The target was a TetR family transcriptional regulator from Actinomycetes.

Target sequence: MPRNRRPVDRAEKRSEIVAAATALFVDDGYDNTSMGRIAAAAGVTTNTIYWYFRDKDELLIGVLDEVHSETLTRFATLNQVPLGEQLLWAVGELERYHRLVDTVHARTSISRQIDEWHNRFHSTWEGWVSRELTRLGTPAADIEPMTRVSIFVVESMLTHPQTHREKRAILDLLFRTVGTPTPQ

Starting minibinder sequence: NDKEALKRLVEEIFEDEVALVERELARARRRRAEEGATAETNHEVERVEDHLEVARARLARERRFFATL

Computed backbone of the complex, before any changes:
């Protein structure tokens, strides 16, 4: 049983279970992936998974945290791009993980831990957009409304399919005046 | 993008994750102290300890990454 392992070995096993779950949730979807399938893919028993995770939503959060971490690492390698391009990139990442995104949205109303994760995810990205708008010299009164509009646009793009060119055009329009001096 | 601003954002995200799990661990330990060291209360503490180690490893990984930028 996992309780007899050294703490380092248990943390490694937890990460292996999360990796197996990530592959299955991304490829097949949360609802189509049983704890038994994850156990088989990770080379453990179902009882072993329940040692590390109280339920499937706690495991989902482990998956979301790891995917978010990997995405942030890639985001950090972006070389000084305009905010519109940052958001276009983020839309692409959310589309790549669309089964996870859909699962989170469907579960916010029925799972407190997923709702809390979703709220933290939103706060993170809203905070980033707000900081970028501030750095770009956006008037203080406009920062909060522009942050909100930016998030609404990103969310709309996930539910209303558009071509890459169309998404770029919308984001270019939205941020046309941000980061340049406002003419009088 | 200012690399230092990105570094601070990423650190804040994962420091916040660690802090959330640390609060959960404190709750699990308090429950064990109040209810006794049973199989269930010991298991809850160990589960959260495993999560905390993963969260701390993630934060350390991000810090190492930014040290190379």
């Amino acid at each position: 049983m996992p309780r007899n392992r050294r703490p380092v070995d248990r943390a490694e096993k937890r990460s292996e279970i999360v990796a197996a779950a990530t592959a299955l949730f991304v490829d097949d979807g949360y609802d189509n992936t049983s704890m038994g399938r994850i156990a088989a893919a990770a080379g453990v028993t179902t009882n072993t998974i329940y040692w590390y995770f109280r339920d499937k939503d706690e495991l989902l959060i482990g998956v979301l945290d790891e995917v978010h971490s990997e995405t942030l690492t890639r985001f950090a390698t972006l070389n000084q791009v305009p905010l519109g391009e940052q958001l276009l990139w983020a839309v692409g990442e959310l589309e790549r993980y669309h089964r996870l995104v859909d699962t989170v949205h469907a579960r916010t109303s029925i799972s407190r831990q997923i709702d809390e994760w979703h709220n933290r995810f939103h706060s993170t990205w809203e905070g980033w957009v707000s900081r970028e708008l501030t750095r770009l010299g956006t008037p203080a009164a406009d920062i909060e409304p522009m942050t909100r509009v930016s998030i609404f646009v990103v969310e709309s793009m996930l539910t209303h399919p558009q071509t890459h060119r169309e998404k770029r055009a919308i984001l270019d329009l939205l941020f046309r005046t941000v980061g340049t001096p406002t003419p009088q | 993008n200012d690399k230092e601003a990105l570094k601070r954002l990423v650190e804040e995200i994962f420091e916040d994750e660690v802090a959330l799990v640390e609060r959960e661990l404190a709750r699990a330990r308090r429950r064990r102290a109040e209810e006794g060291a049973t199989a269930e209360t010991n298991h809850e503490v160990e589960r959260v300890e495993d999560h905390l180690e993963v969260a701390r490893a993630r934060l350390a990984r991000e810090r190492r990454f930014f040290a190379t930028l």

Every structure and binding outcome here was predicted by computation, and none was measured in an experiment.

## Candidate 1: D50Q

With D50Q, in the binder's second helix, computed binding went down sharply. Asp50 had rested against target Arg10 and formed a salt bridge with it, whereas the variant could not be placed reliably on the target. Glutamine is both neutral and longer than aspartate, so the loss could reflect a poor fit and need not mean that the charge was essential. The starting design remained the baseline.

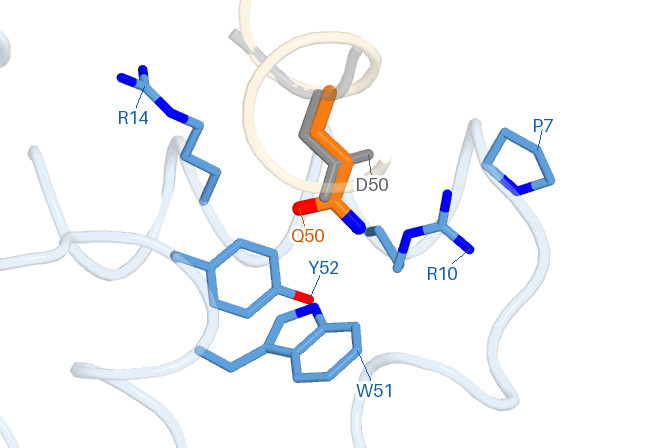
D50Q laid onto the starting pose near target Arg10, Arg14 and Tyr52, with the old side chain gray, the new one orange and target residues blue. These views use one predicted model apiece and draw its polar contacts as dashes; the discussion ignores those that don't recur across predictions.

## Candidate 2: L9F+I13V

L9F+I13V, both in the first helix, increased predicted affinity greatly. Leu9 had leaned only on target Trp128, while Phe9 reached Phe75, Thr124 and Trp125 as well. The smaller Val13 kept the contacts that Ile13 had made with target Leu72 and Thr124. Elsewhere, binder Val10 settled against target Leu72 and Ala76, and binder Arg47 gained a hydrogen bond to the backbone of target Tyr50. Binder Arg61 lost its salt bridge to target Glu66, and binder Glu62 its hydrogen bond to target Ser69.

A phenyl ring filling an aromatic patch is the most inviting explanation, although the two mutations were not tested apart. This candidate became the baseline.

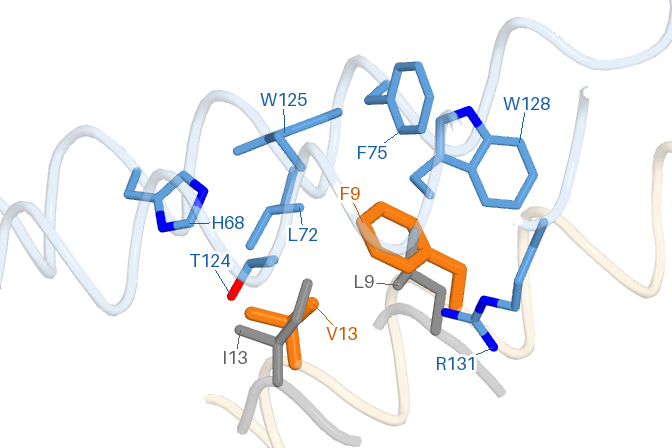
L9F+I13V among target Leu72, Phe75, Thr124, Trp125 and Trp128.

## Candidate 3: V13M+E46D+V54L

The modelled interface deteriorated severely with V13M+E46D+V54L. In the baseline, Val13 lay against target Leu72 and Thr124; on the second helix, Glu46 skimmed target Arg3, Arg10 and Trp51, and Val54 met target Ala11. The variant had no dependable binding position from which to read new contacts. Enlarging both valines may have crowded the interface, but no single mutation could be blamed, and none was kept.

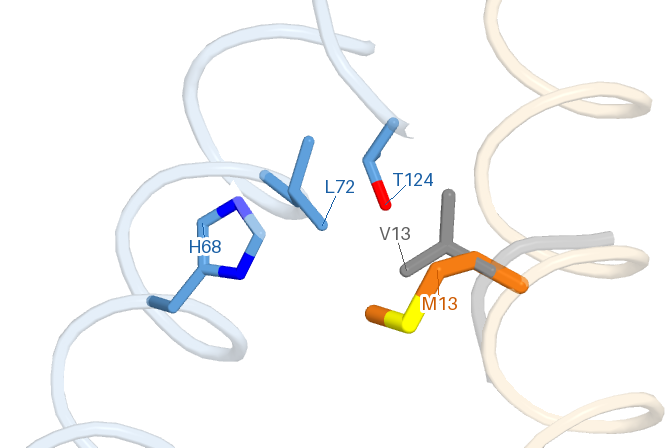
V13M beside target His68, Leu72 and Thr124.

## Candidate 4: L6M

Near the start of the first helix, L6M made computed binding go up. Met6 preserved the contacts of leucine with target Phe75, Leu78 and Trp128 and extended to Gln86. Methionine is unbranched and flexible, and its extra reach may have helped in this setting without sacrificing hydrophobic contact. The mutation joined the baseline.

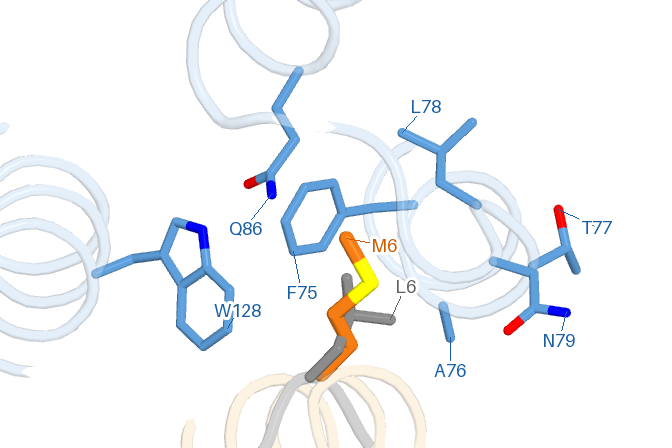
L6M with target Phe75, Leu78, Gln86 and Trp128.

## Candidate 5: D2G

D2G, in the binder's N-terminal loop, left predicted affinity essentially unchanged. Asp2 had formed a salt bridge with target Arg135, while Gly2 only brushed that residue and Gln80. An ion pair near a mobile chain end often contributes little because water competes for both charges, which may have been the case here. The baseline kept Asp2.

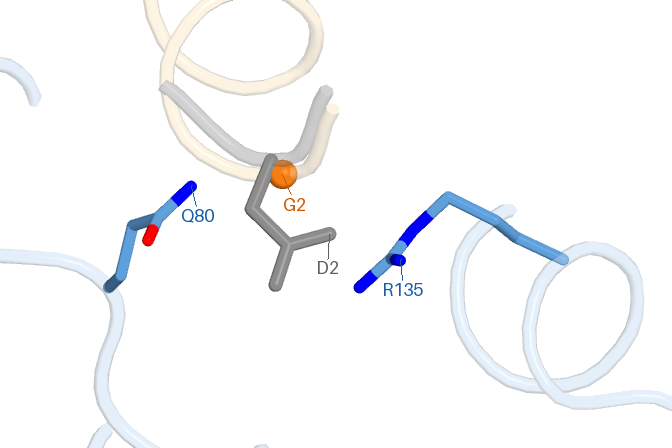
D2G near target Gln80 and Arg135.

## Candidate 6: F65H

Computed binding held steady with F65H, late in the second helix. Phe65 had rested on target Thr73 and Thr77, and the smaller, more polar histidine only grazed them. Binder Arg58 also shifted its contact from target Ser69 to Asp65, giving up a hydrogen bond. The phenyl ring apparently added little against these threonines. The mutation was not carried forward from this candidate.

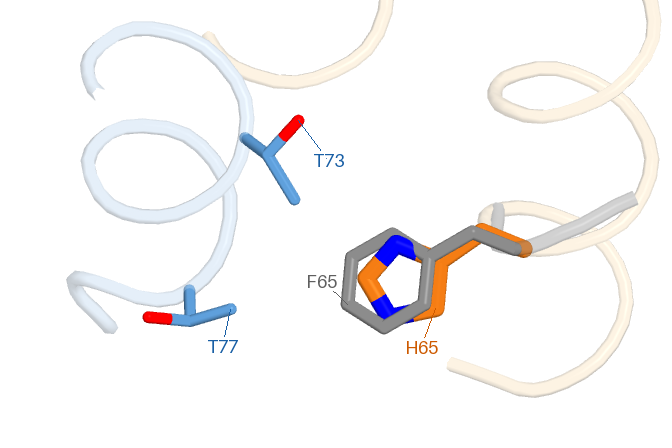
F65H next to target Thr73 and Thr77.

## Candidate 7: K3S

K3S, at the beginning of the first helix, made no appreciable difference to the modelled interface. Lys3 had no consistent partner on the target, and Ser3 made only glancing contact with target Asn79, in a loop. With so little lost or gained, a neutral result was understandable, and the baseline stood.

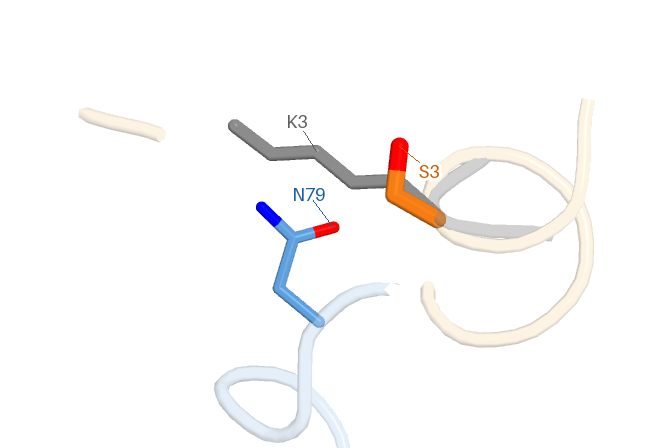
K3S beside target Asn79.

## Candidate 8: E46M+E62T

After E46M+E62T, both in the second helix, predicted affinity stayed roughly level. Met46 kept the contact of glutamate with target Trp51 and added Arg3. Thr62 lost the hydrogen bond that Glu62 had made to target Thr73 and scarcely reached that residue. In the first helix, Phe9 picked up target Leu72 while Val10 let go of target Ala76. Gains and losses may have cancelled, or all may have been minor. Neither mutation was retained.

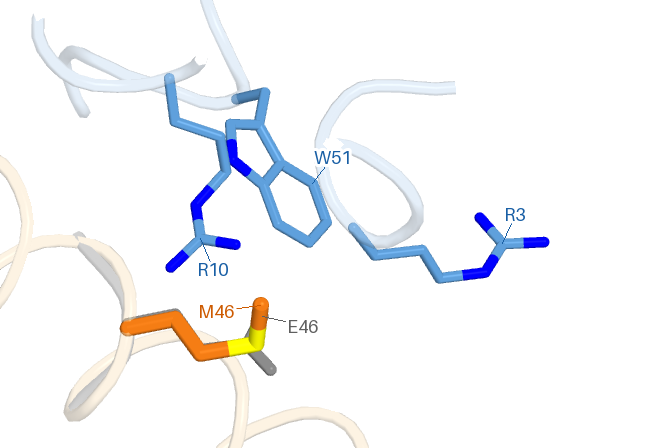
E46M with target Arg3, Arg10 and Trp51.

## Candidate 9: F9E

Predicted affinity decreased with F9E in the first helix. Of the target residues around Phe9, glutamate kept Trp128 but lost Phe75, Thr124 and Trp125. It formed salt bridges with target Arg131 and Arg135, while binder Glu12 lost its own bridge to Arg131 and binder Met6 gained contact with target Ala76.

New salt bridges can look attractive, but one of these simply replaced an existing pair, and together they probably could not repay the loss of aromatic packing. Phe9 stayed in the baseline.

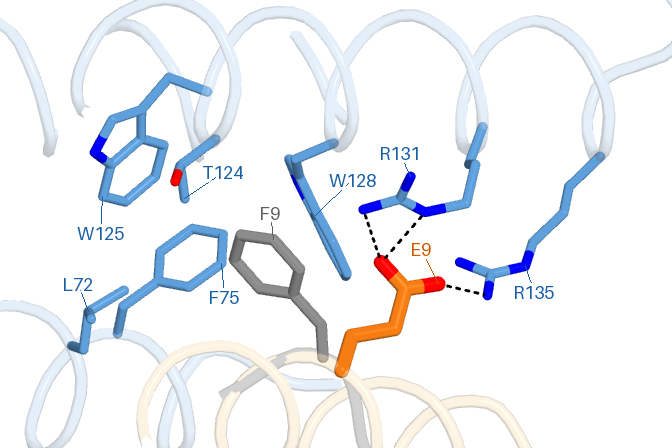
F9E among target Phe75, Trp125, Trp128, Arg131 and Arg135.

## Candidate 10: V10M+E17K

V10M+E17K, in the first helix, caused the modelled interface to deteriorate. Met10 touched the same target residues as valine, Leu72 and Ala76. Glu17 had sat close to the like charge of target Asp65, and Lys17 turned that encounter into a salt bridge. Binder Met6 traded target Leu78 for Ala76 and Asn79, binder Phe9 gained target Leu72, and binder Arg58 lost its hold on target Ser69.

The charge reversal looked favorable on its face, so the contacts did not readily explain the result. The longer methionine may have nudged the binder out of position, but its effect was not isolated. Both mutations were dropped.

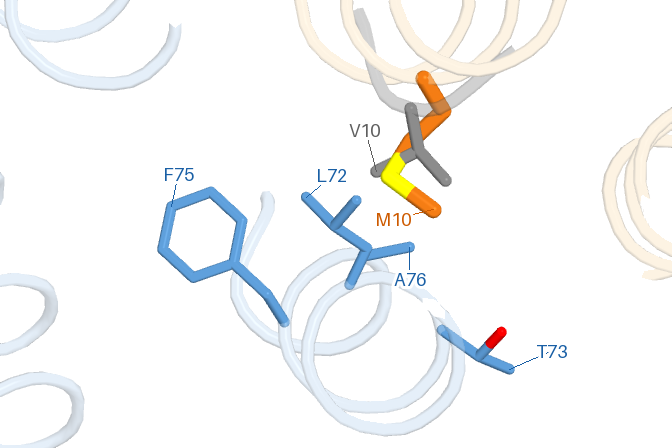
V10M near target Leu72, Thr73, Phe75 and Ala76.

## Candidate 11: R47M+V54I+R58Y

Computed binding went down steeply with R47M+V54I+R58Y, all in the second helix. Arg47 had hydrogen-bonded to the backbone of target Tyr50 and Trp51 and lain against target Tyr52 and Arg54. Met47 touched target Phe53 and Arg54, removing a close pairing of positive charges but also those hydrogen bonds. Binder Ile54 met target Ala11 just as valine had. Tyr58 replaced the salt bridge to target Glu66 with a hydrogen bond, and stayed against target Ser69 without bonding to it.

Losing the polar interactions of both arginines was a plausible cause, though added bulk at binder position 54 could also have contributed. The baseline was unchanged.

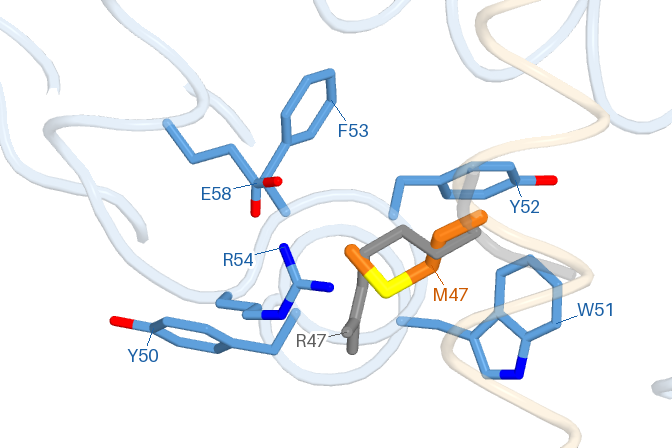
R47M alongside target Tyr50, Trp51, Tyr52, Phe53 and Arg54.

## Candidate 12: V54F+R61S

The second-helix pair V54F+R61S decreased predicted affinity. Val54 had sat on target Ala11, whereas Phe54 lay against target Arg14 and Ser15. Arg61 had only skirted target Ser69, and Ser61 had no lasting contact. Binder Glu53 moved from target Ala11 to Pro7, and binder Glu62 lost its packing against target Thr73. These shifts suggested that the ring was too large for the space over Ala11, although a cost from R61S could not be excluded. The pair was set aside.

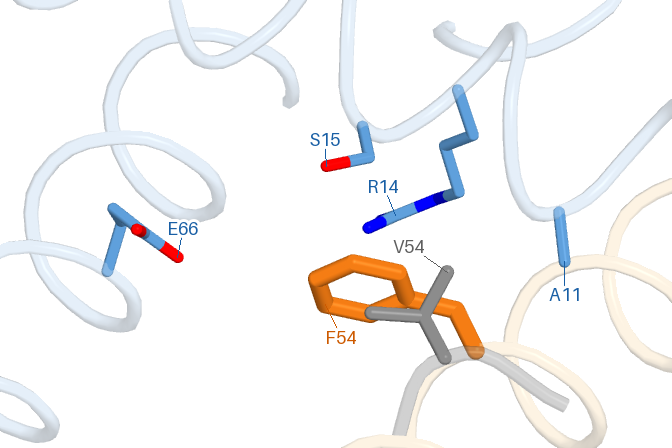
V54F with target Ala11, Arg14 and Ser15.

## Candidate 13: D50T+F65H+F66L

The modelled interface improved with D50T+F65H+F66L, all in the second helix. Thr50 gave up the salt bridge to target Arg10 but remained against it, and also reached target Arg14 and Tyr52. His65 kept target Thr73 while losing Thr77, and Leu66 made only faint contact with target Ala76, where Phe66 had rested. Binder Met6 and Leu69 both gained contact with that alanine, and binder Lys3 met target Asn79.

F65H alone had been neutral on the same baseline, which pointed to the other mutations or to the combination. Compact, branched threonine may have fitted where the longer glutamine did not; clearly the model did not require a negative charge there. All three mutations entered the baseline.

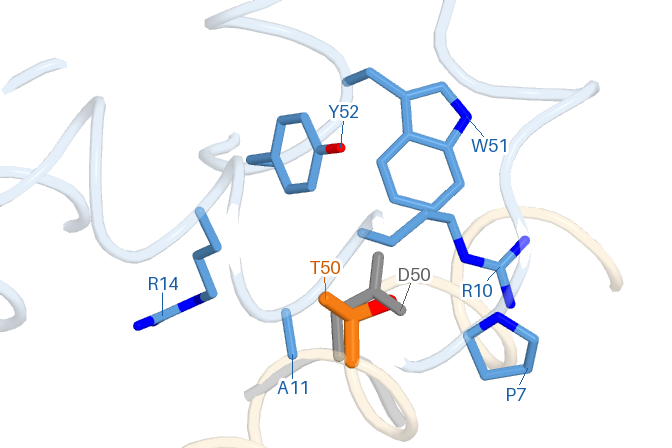
D50T among target Arg10, Arg14 and Tyr52.

## Candidate 14: V13M+E46R

With V13M+E46R, one mutation in each helix, computed binding went down. Met13 still touched target Leu72 and Thr124, and Arg46 still lay on target Trp51, but binder Glu12 lost its salt bridge to target Arg131. Methionine may have disturbed the neighboring packing, or arginine may have been unwelcome near target Arg3 and Arg10. V13M had now appeared in two unfavorable combinations, which made it suspect without proving it responsible. Neither mutation was adopted.

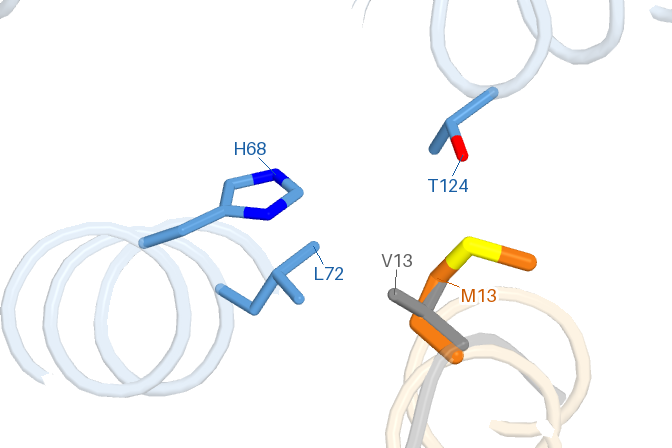
V13M near target His68, Leu72 and Thr124.

## Candidate 15: D2S

Predicted affinity barely moved with D2S in the N-terminal loop. The packing and salt bridge between Asp2 and target Arg135 gave way to light contacts with target Gln80, Gln86, Glu132 and Arg135. Together with the glycine result, this suggested that the ion pair was dispensable. The baseline again retained Asp2.

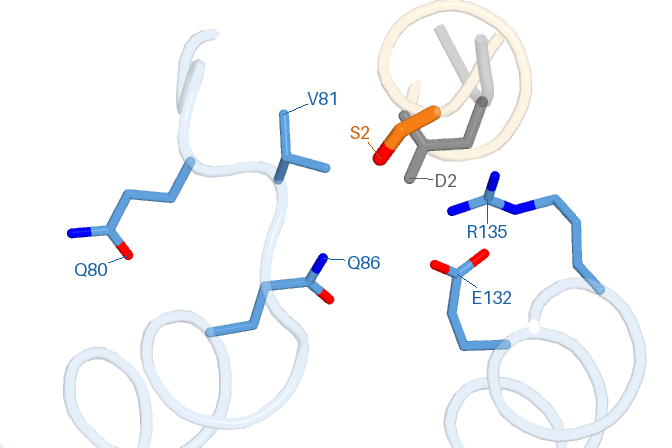
D2S with target Gln80, Gln86, Glu132 and Arg135.

## Candidate 16: K3P+M6L+H51R

K3P+M6L+H51R left computed binding about where it had been. In the first helix, Pro3 added target Gln80 to the existing Asn79 contact, while Leu6 lost Asn79 but kept the hydrophobic partners of methionine. In the second, Arg51 lay against target Arg14 as histidine had, now bringing like charges together. Binder Asn1 gained hydrogen bonds to the backbone of target Leu78 and Gln80, and binder Arg58 moved from target Ser69 to Asp65.

Proline is often tolerated at the start of a helix, and the gains there may have offset the repulsion. The baseline stayed in place.

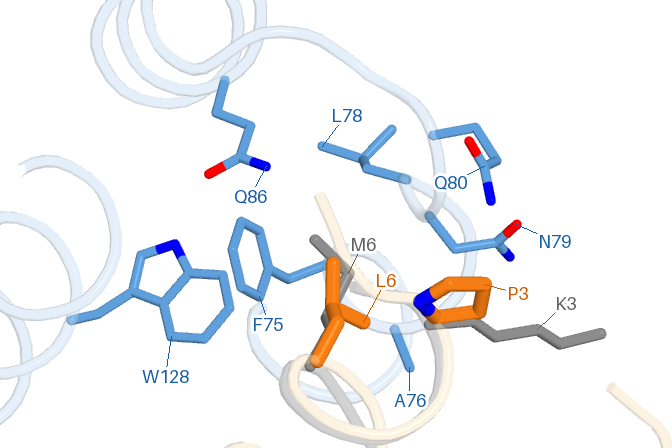
K3P+M6L near target Phe75, Leu78, Asn79, Gln80 and Trp128.

## Candidate 17: M6L

On its own, M6L had no clear effect on predicted affinity. Leucine and methionine both touched target Phe75, Ala76, Leu78, Asn79 and Trp128. Methionine had been preferred in candidate 4, where it also reached target Gln86, but that contact was absent from the present baseline. Its advantage therefore seemed to depend on the rest of the design. Met6 was kept.

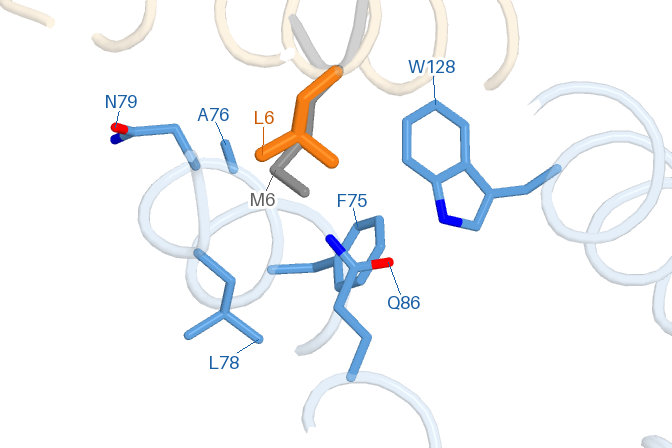
M6L among target Phe75, Ala76, Leu78, Asn79 and Trp128.

## Candidate 18: M6G+T68S

The modelled interface was of similar quality after M6G+T68S. Gly6, lacking a side chain, only brushed target Asn79 and Trp128, and neither Thr68 nor Ser68, near the binder's C-terminus, consistently engaged the target. Binder Val10 gained target Phe75, and binder Lys3 shifted from target Asn79 to Gln80. Val10 may have partly covered for the missing methionine, but the contacts did not fully explain such tolerance. Neither mutation was taken forward.

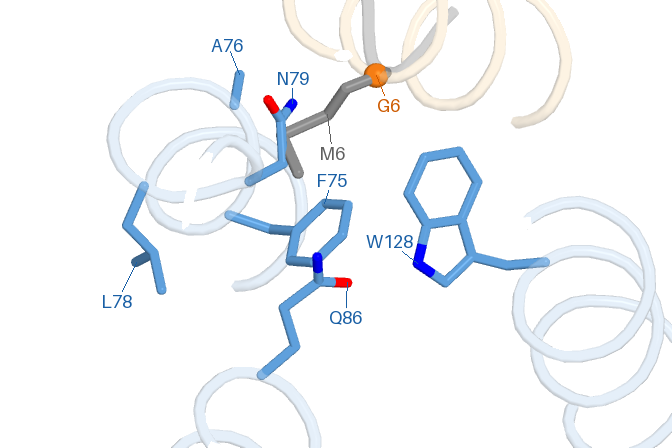
M6G beside target Phe75, Leu78, Asn79 and Trp128.

## The final design and what the predictions favor

Candidate 13 was the best design overall. It carried L6M+L9F+I13V+D50T+F65H+F66L, had a confidently modelled interface, and far exceeded the starting design in predicted affinity.

Final sequence: NDKEAMKRFVEEVFEDEVALVERELARARRRRAEEGATAETNHEVERVETHLEVARARLARERRHLATL

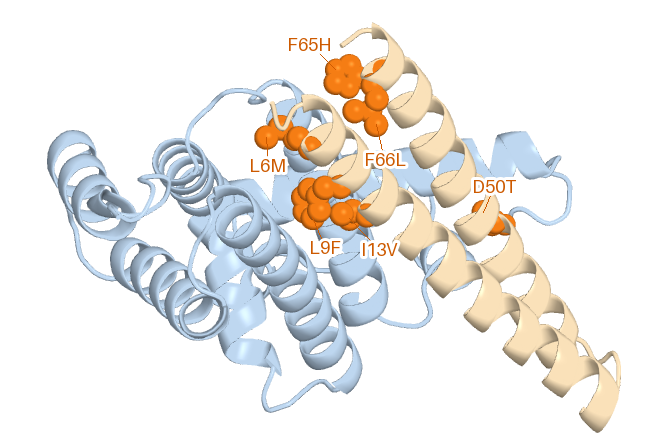
The final complex, with the target pale blue, the binder pale orange and side chains that differ from the start as orange spheres.

On the binder's first helix, the predictions favor an aromatic ring at position 9, set against target Phe75, Thr124, Trp125 and Trp128, and compact hydrophobic residues such as valine at positions 10 and 13, around target Leu72. Methionine or leucine suits binder position 6, although even glycine was tolerated in the final setting.

On the second helix, they favor a compact residue such as threonine at position 50, facing target Arg10, Arg14 and Tyr52, and valine at position 54, over target Ala11. They also support keeping binder Arg47 near target Tyr52 and binder Arg58 at target Glu66 and Ser69. These preferences, like those at positions 10 and 13, rest largely on combined mutations. Binder positions 2, 3 and 65 appear permissive.

The predictions argue most directly against glutamate at binder position 9 and glutamine at 50, and more tentatively against methionine at 10 or 13, larger residues at 54, and replacing Arg47 and Arg58 together. Above all, they favor keeping the target's aromatic patch filled over trading that packing for extra salt bridges.